The target is a Roadblock/LAMTOR2 domain-containing protein from a Euryarchaeota archaeon. Its site is a beta strand with neighbouring loops and helices.

Target sequence: MLSNIIGDLVDGDSIVAAALINPDGFTIERTSIDLRPNDLMSLFDLTEDADIVSILTTDFTVTRRKFTTGHLVIIQSPKNANIGKARLRLEQSCALIENYL

Starting nanobody: EVQLVESGGGLVQAGGSLRLSCAASGSTSGMRSTGWYRQAPGKQRVVVASITSGGSTKYSNSVKGRFTISRDNAKNTVYLQMNSLKPEDTAVYYCWLYLWDNIQYWGQGTQVTVSS

Structure prediction before any mutation:
Amino acid sequence: MLSNIIGDLVDGDSIVAAALINPDGFTIERTSIDLRPNDLMSLFDLTEDADIVSILTTDFTVTRRKFTTGHLVIIQSPKNANIGKARLRLEQSCALIENYL
Amino acid sequence: EVQLVESGGGLVQAGGSLRLSCAASGSTSGMRSTGWYRQAPGKQRVVVASITSGGSTKYSNSVKGRFTISRDNAKNTVYLQMNSLKPEDTAVYYCWLYLWDNIQYWGQGTQVTVSS
């Protein structure tokens, strides 16, 4: 049984899906089969290098958080979600997530 | 809060020109950069052109010398002048706006089709 490192991020409100990617680019955990980390990762190849970046489109919102270990967490939020709440929830969980990395 | 609306796409013959526009509504205070991505069928999105708040521009190698990015700050609009169009330029063109809060806004895209 794999650890549920990122499952507590999903609240059904500001965060509806999450994925954890290792430094080699492989998805090691995801909360939904519908979250396709490889497709979402390519969106962030075109952003500036920052620890946390959000992309808001007309259809969805995704946020990527880089960890010092080289791991990435990607969260998906509904179109009309409070992105500030989602980013805060992710940042508040970072210390716990890091313990498993 | 910020909405981006692209326009100016369409069907054009090879060698022709198009001018894309991207109008921003809402606050654009604290803009860091803006620009255009494109995505051709079955391909990954790639940066076409960008312009920073200080006016610095960058272009992909495939469009240098043919495309020009510019801004009209009074209208909150960024433009992409596309000259000498080739069939390889066929794609959906998306504009983006990147602000100080590390949020990047994308529009819905506008289709550009270049026929031979």
């Amino acid at each position: 049984m794999l650890s549920n490192i990122i499952g507590d991020l999903v609240d059904g409100d500001s965060i509806v899906a999450a994925a954890l990617i290792n430094p080699d680019g492989f998805t090691i955990e995801r909360t939904s089969i519908d979250l396709r980390p490889n497709d979402l990762m390519s969106l962030f190849d075109l952003t500036e290098d920052a620890d946390i970046v959000s992309i808001l489109t007309t259809d969805f919102t995704v946020t990527r958080r880089k960890f010092t270990t080289g791991h990435l967490v990607i969260i998906q939020s509904p179109k009309n979600a409070n992105i500030g709440k989602a980013r805060l929830r992710l940042e508040q969980s970072c210390a716990l997530i890091e313990n498993y990395l | 809060e910020v909405q981006l609306v692209e326009s100016g796409g369409g069907l054009v013959q090879a060698g022709g020109s198009l001018r894309l526009s991207c109008a921003a509504s809402g606050s654009t205070s604290g803009m860091r950069s803006t620009g255009w991505y494109r995505q051709a069928p079955g391909k990954q999105r790639v940066v076409v052109a960008s312009i920073t708040s200080g006016g610095s521009t960058k272009y992909s190698n495939s469009v240098k010398g043919r495309f020009t990015i510019s801004r009209d700050n009074a209208k909150n609009t960024v433009y992409l002048q596309m000259n000498s169009l080739k069939p390889e330029d066929t794609a959906v063109y998306y504009c983006w706006l990147y602000l100080w809060d590390n949020i990047q806004y994308w529009g819905q895209g506008t289709q550009v089709t270049v026929s031979s």

Initially, the binder's CDR3 loop and adjoining Trp106 pair backbone to backbone with target Ser54 and Leu56. Numbering is sequential, and residues are the binder's unless marked as the target's. Every structure and binding effect here is computed rather than measured.

## Thr98 and Asp102

Threonine in place of Tyr98, with aspartate in place of Asn102, severely impairs predicted binding. The original CDR3 residues touch target Glu48 and Val53, respectively; the variant has no reliable pose to show which mutation matters.

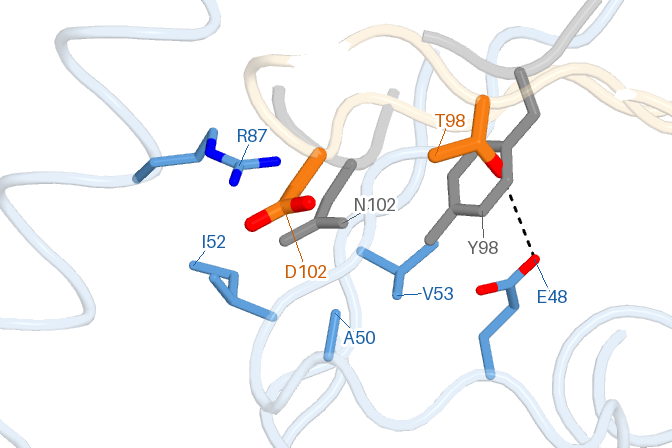
Thr98 and Asp102 near target Glu48 and Val53, with old side chains gray, new ones orange and target residues blue. Each close-up shows one of several predicted models, with close polar atoms joined by dashes; the description keeps to bonds found in a majority of the models.

## Ser32 and Thr101

Carrying serine in place of Arg32 and threonine in place of Asp101, the binder is predicted to bind far worse than the start. Serine cannot reproduce the salt bridge from CDR1 to target Glu48, which may contribute, though Asp101 also had a backbone hydrogen bond with target Arg87.

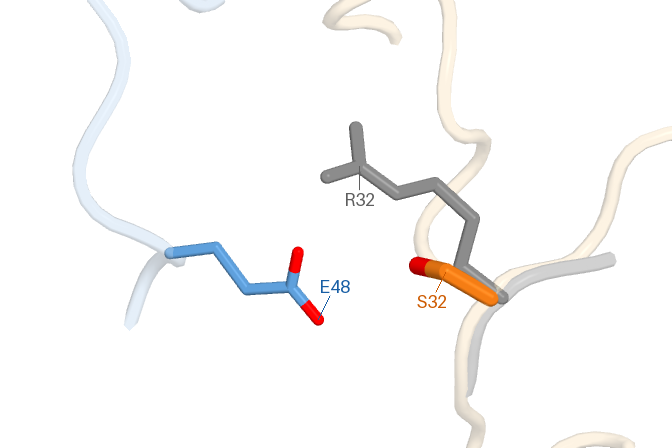
Ser32 near target Glu48, overlaid on the earlier pose.

## Val102 and His105

With valine in place of Asn102 and histidine in place of Tyr105, the modelled complex is destabilized. Both originals lie against the target strand, but their replacements cannot be placed reliably, leaving the cause unclear.

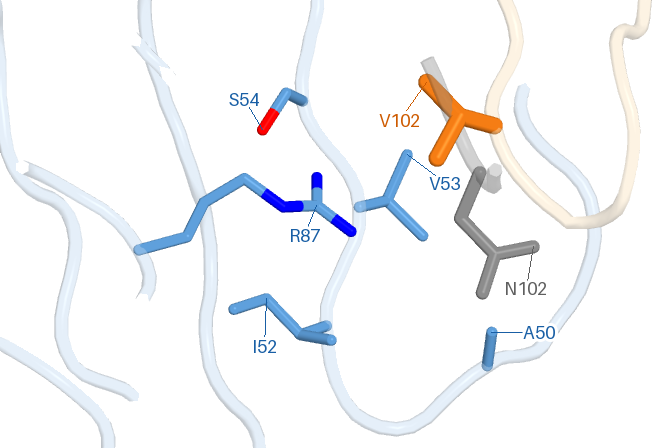
Val102 near target Val53 and Ser54, overlaid on the earlier pose.

## Met98 and Glu102

Swapped into the starting design, methionine in place of Tyr98 and glutamate in place of Asn102 sharply weaken predicted binding. No dependable pose emerges; losing the ring against target Glu48 and adding negative charge nearby are both possible causes.

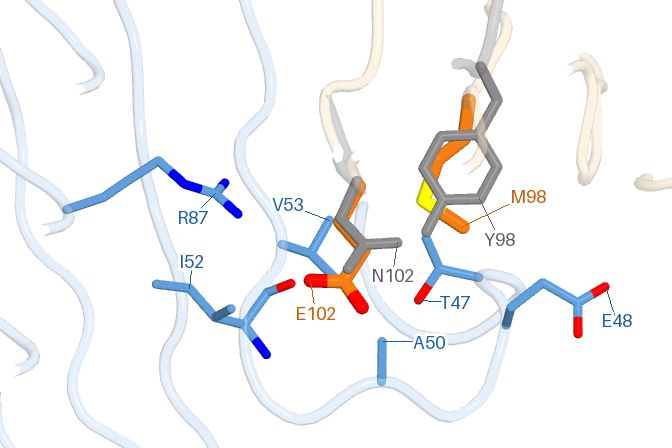
Met98 and Glu102 near target Glu48, Val53 and Arg87.

## Met105

With methionine in place of Tyr105, the binder is expected to bind better, and this becomes the best design so far. The position still touches target Leu56, while Tyr98 gains a hydrogen bond to target Glu48's backbone, and Asn102 and Ile103 reach target Arg87. A flexible hydrophobic chain may let the loop settle better.

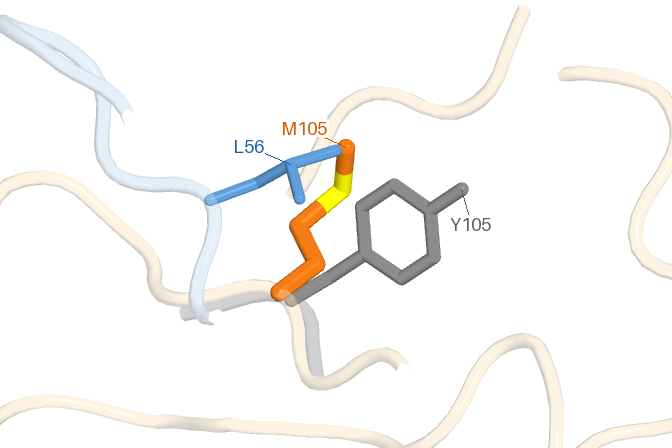
Methionine replacing Tyr105 beside target Leu56.

## Thr101 and Thr103

Threonines in place of Asp101 and Ile103 greatly destabilize the modelled complex. Asp101 only grazes target Glu48, whereas Ile103 rests against target Leu56 and Arg87. Lost hydrophobic packing is plausible, but the new pose is uncertain and neither mutation is isolated.

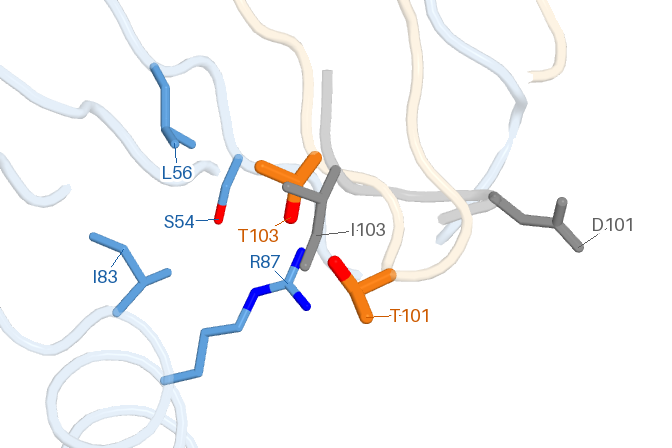
Thr101 and Thr103 near target Leu56 and Arg87.

## Ala104

Alanine in place of Gln104 impairs predicted binding. The backbone bonds to target Ser54 and Leu56 survive, so the side chain appears to matter too. Asn102 and Ile103 lose contact with target Arg87, and gains elsewhere, including Arg32's salt bridge, apparently do not compensate.

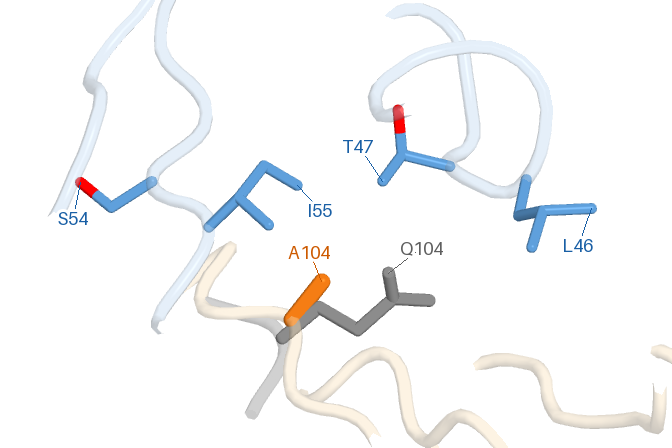
Alanine replacing Gln104 near target Leu46, Thr47 and Ile55.

## Val103

Carrying valine in place of Ile103, the binder is predicted to bind better than the best design so far, and the mutation is kept. One carbon shorter, the side chain trades target Leu56 and Arg87 for target Ser54. Valine suits beta strands and may fit more easily, though the contacts alone do not explain the gain.

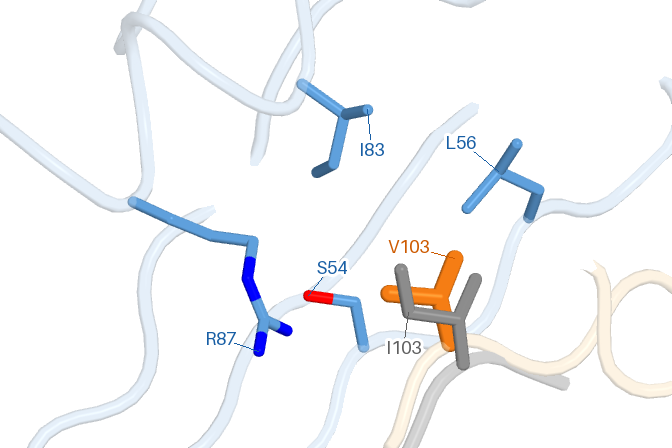
Valine replacing Ile103 near target Ser54, Leu56 and Arg87.

## Tyr101 and Val102

When tyrosine in place of Asp101 and valine in place of Asn102 are modelled, the complex is strongly destabilized. Asn102 makes backbone hydrogen bonds with target Glu48 and Ser54. Two more hydrophobic residues might distort this stretch, but there is no trustworthy pose to check.

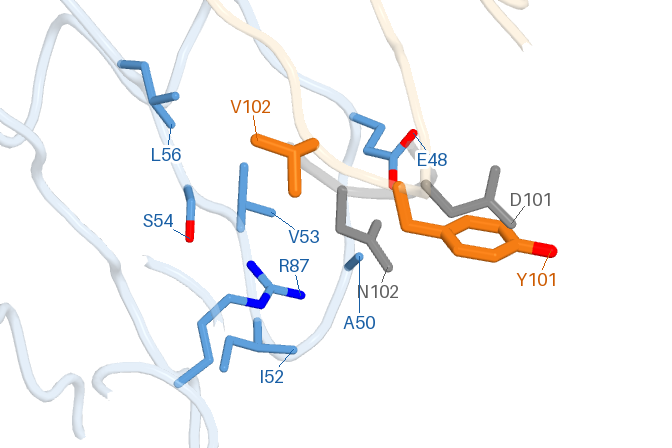
Tyr101 and Val102 near target Glu48, Ser54 and Arg87, overlaid on the earlier pose.

## Asn98 and Arg104

Asparagine in place of Tyr98, with arginine in place of Gln104, greatly reduces predicted binding. The pair removes the ring lying on target Glu48 and puts a charge in the strand-pairing segment. With the pose unresolved, either could be responsible.

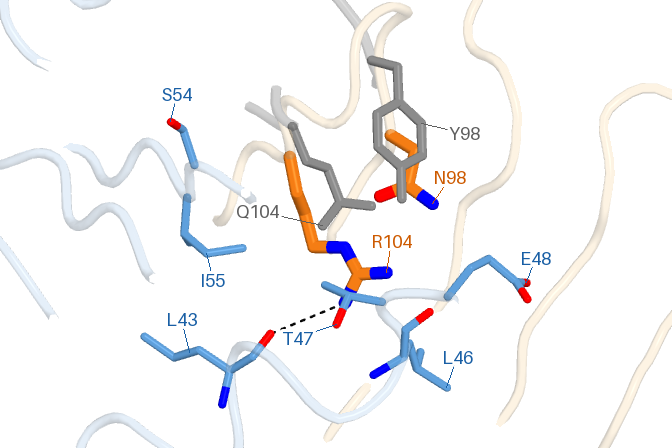
Asn98 and Arg104 near target Leu46, Glu48 and Ile55.

## Asp102 and Leu104

With aspartate in place of Asn102 and leucine in place of Gln104, the binder is expected to bind better, and both carry forward. Leu104 keeps glutamine's backbone bonds and adds packing against target Leu43, Leu46, Thr47 and Ile55, a largely hydrophobic patch. Asp102 stays paired with target Ser54, touches target Val53, and exchanges a backbone bond with target Glu48 for one with target Arg87. Filling the patch probably helps, but the mutations' shares cannot be separated.

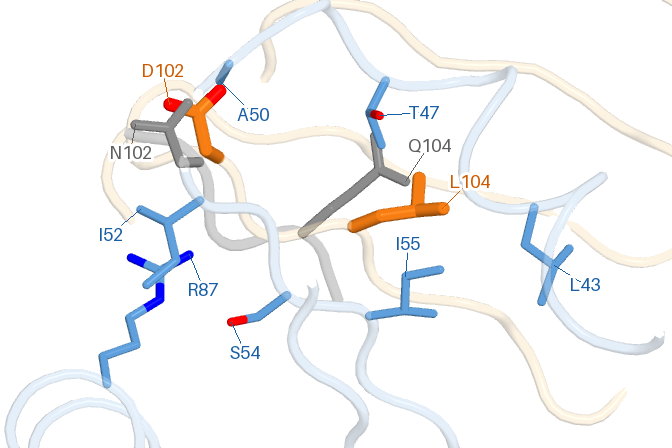
Asp102 and Leu104 near target Leu43, Ile55 and Arg87.

## Pro98 and Ser102

Proline in place of Tyr98 and serine in place of Asp102 leave the modelled complex far less stable. No clear pose is found. Proline cannot match tyrosine's reach to target Thr47 and Glu48, and serine may offer less to target Val53.

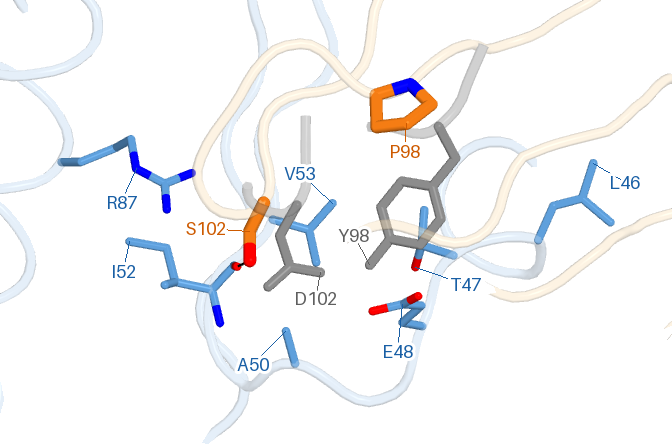
Pro98 and Ser102 near target Thr47, Glu48 and Val53.

## Gly29

Glycine in place of Ser29 leaves predicted binding about the same and is not kept. Neither residue at this CDR1 position contacts the target consistently, which fits the result, although Trp106 loses contact with target Leu46.

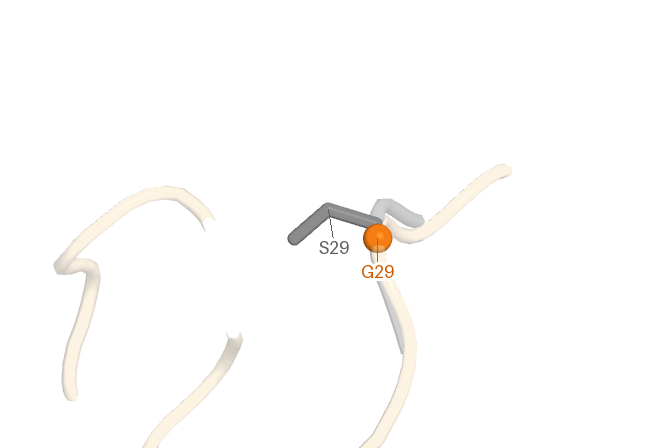
Glycine replacing Ser29, with no target residue close enough to draw.

## Leu31 and Asp33

Carrying leucine in place of Met31 and aspartate in place of Ser33, the binder is predicted to bind better, and both CDR1 mutations stay. Local contacts do not explain this: position 31 has no lasting target contact, and position 33 goes from brushing target Leu46 to placing a like charge near target Glu48. The benefit may be indirect, as Asp102 gains contact with target Ala50 and Met105 with target Leu56.

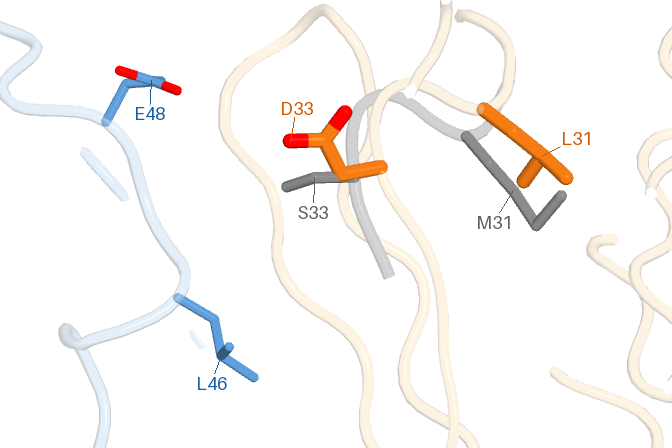
Leu31 and Asp33, shown with target Leu46 and Glu48.

## His98 and Val102

When histidine in place of Tyr98 and valine in place of Asp102 are modelled, the complex is severely destabilized. The originals hold the target's Thr47–Glu48 loop and its strand, respectively. A shorter ring or a branched nonpolar chain could disturb that arrangement, but the variant's placement is uncertain.

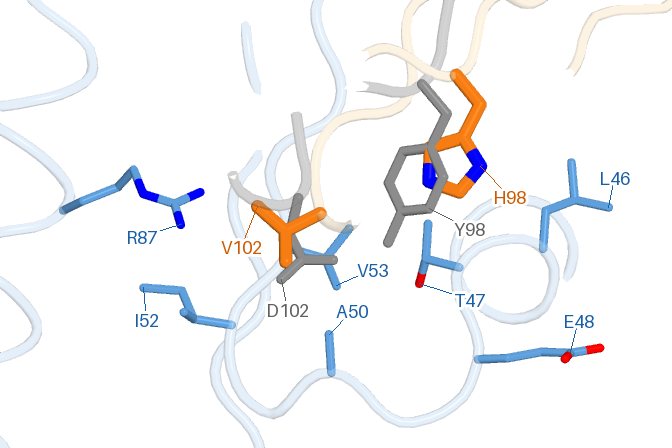
His98 and Val102 near target Glu48, Ala50 and Val53.

## Gly102

Glycine in place of Asp102 sharply impairs predicted binding. Pairing with target Ser54 remains, but contacts with target Ala50, Val53 and Arg87 vanish, as does Tyr98's hydrogen bond to target Glu48. A side chain here probably both packs and steadies the loop.

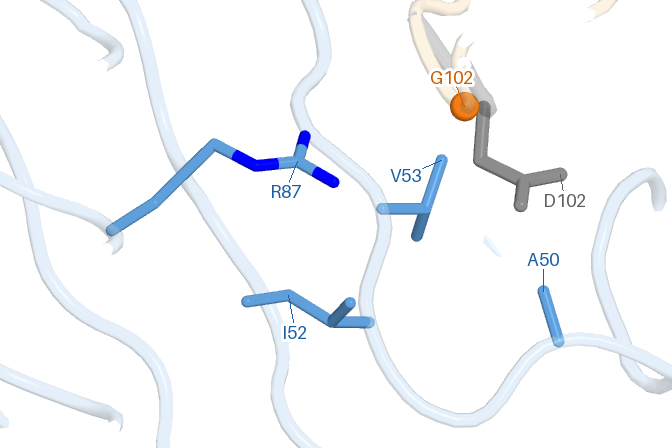
Glycine replacing Asp102 near target Ala50, Val53 and Arg87.

## Val96

With valine in place of Trp96, at the base of CDR3, the binder is expected to bind far worse. Valine still touches target Leu46, but Arg32 and Tyr98 no longer lie against target Glu48. Asp102's new salt bridge to target Arg87 does not rescue the variant, suggesting that tryptophan's bulk positions its neighbours.

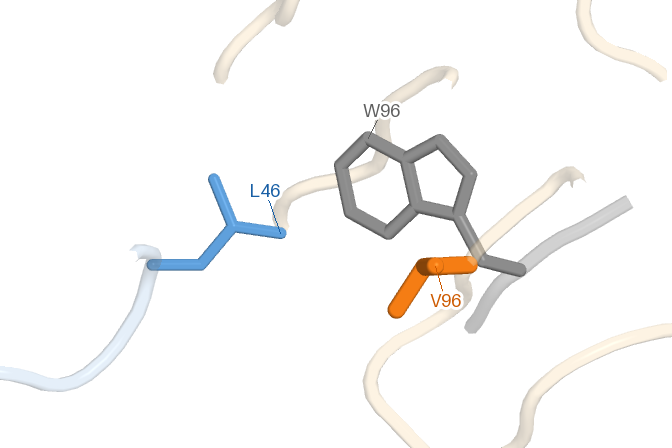
Valine replacing Trp96 beside target Leu46.

## Arg104

Arginine in place of Leu104 greatly destabilizes the modelled complex. Leucine nestles against target Leu46, Thr47 and Ile55, where burying a charge is likely costly, although no reliable pose confirms this.

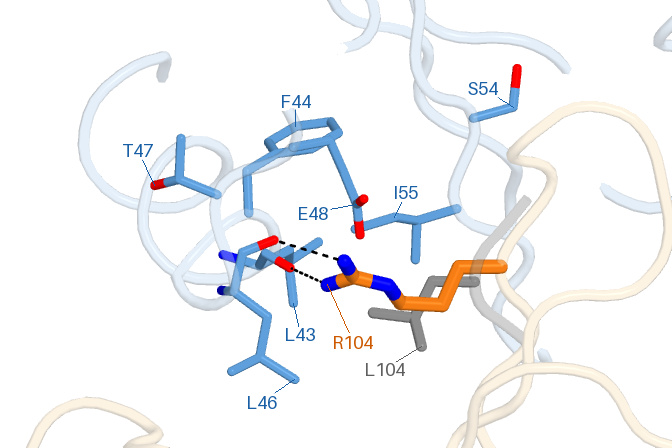
Arginine replacing Leu104 near target Leu46, Thr47 and Ile55.

## What the predictions favor

The best design overall combines Leu31, Asp33, Asp102, Val103, Leu104 and Met105. It has a confidently modelled interface and is predicted to bind far better than the start.

Final sequence: EVQLVESGGGLVQAGGSLRLSCAASGSTSGLRDTGWYRQAPGKQRVVVASITSGGSTKYSNSVKGRFTISRDNAKNTVYLQMNSLKPEDTAVYYCWLYLWDDVLMWGQGTQVTVSS

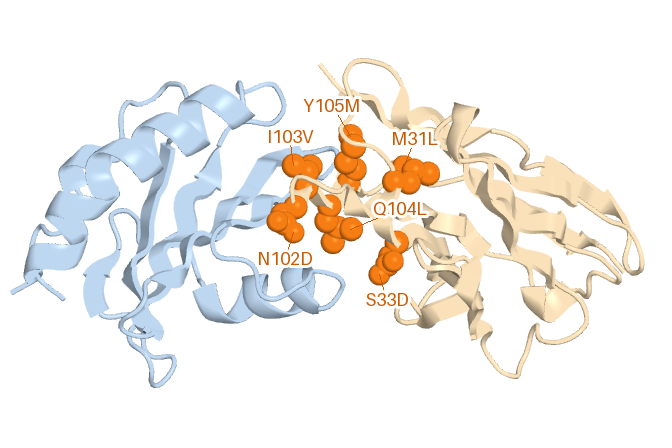
The final complex, target pale blue and binder pale orange, with side chains that differ from the start as orange spheres.

The predictions favor a binder whose backbone at 102, 104 and 106 pairs with target Ser54 and Leu56. Along that stretch they prefer hydrophobic side chains: leucine at 104 against target Leu46 and Ile55, with compact valine at 103 and flexible methionine at 105 beside target Leu56. Position 102 suits aspartate or asparagine.

They also favor keeping the large aromatics Trp96 and Tyr98, along with Arg32, against the target's Leu46–Glu48 loop, and Asp101 by target Arg87. The evidence for 32, 98 and 101 comes only from paired mutations, as does the gain from Leu31 and Asp33. The clearest changes to avoid are glycine at 102, valine at 96, and arginine or, less severely, alanine at 104.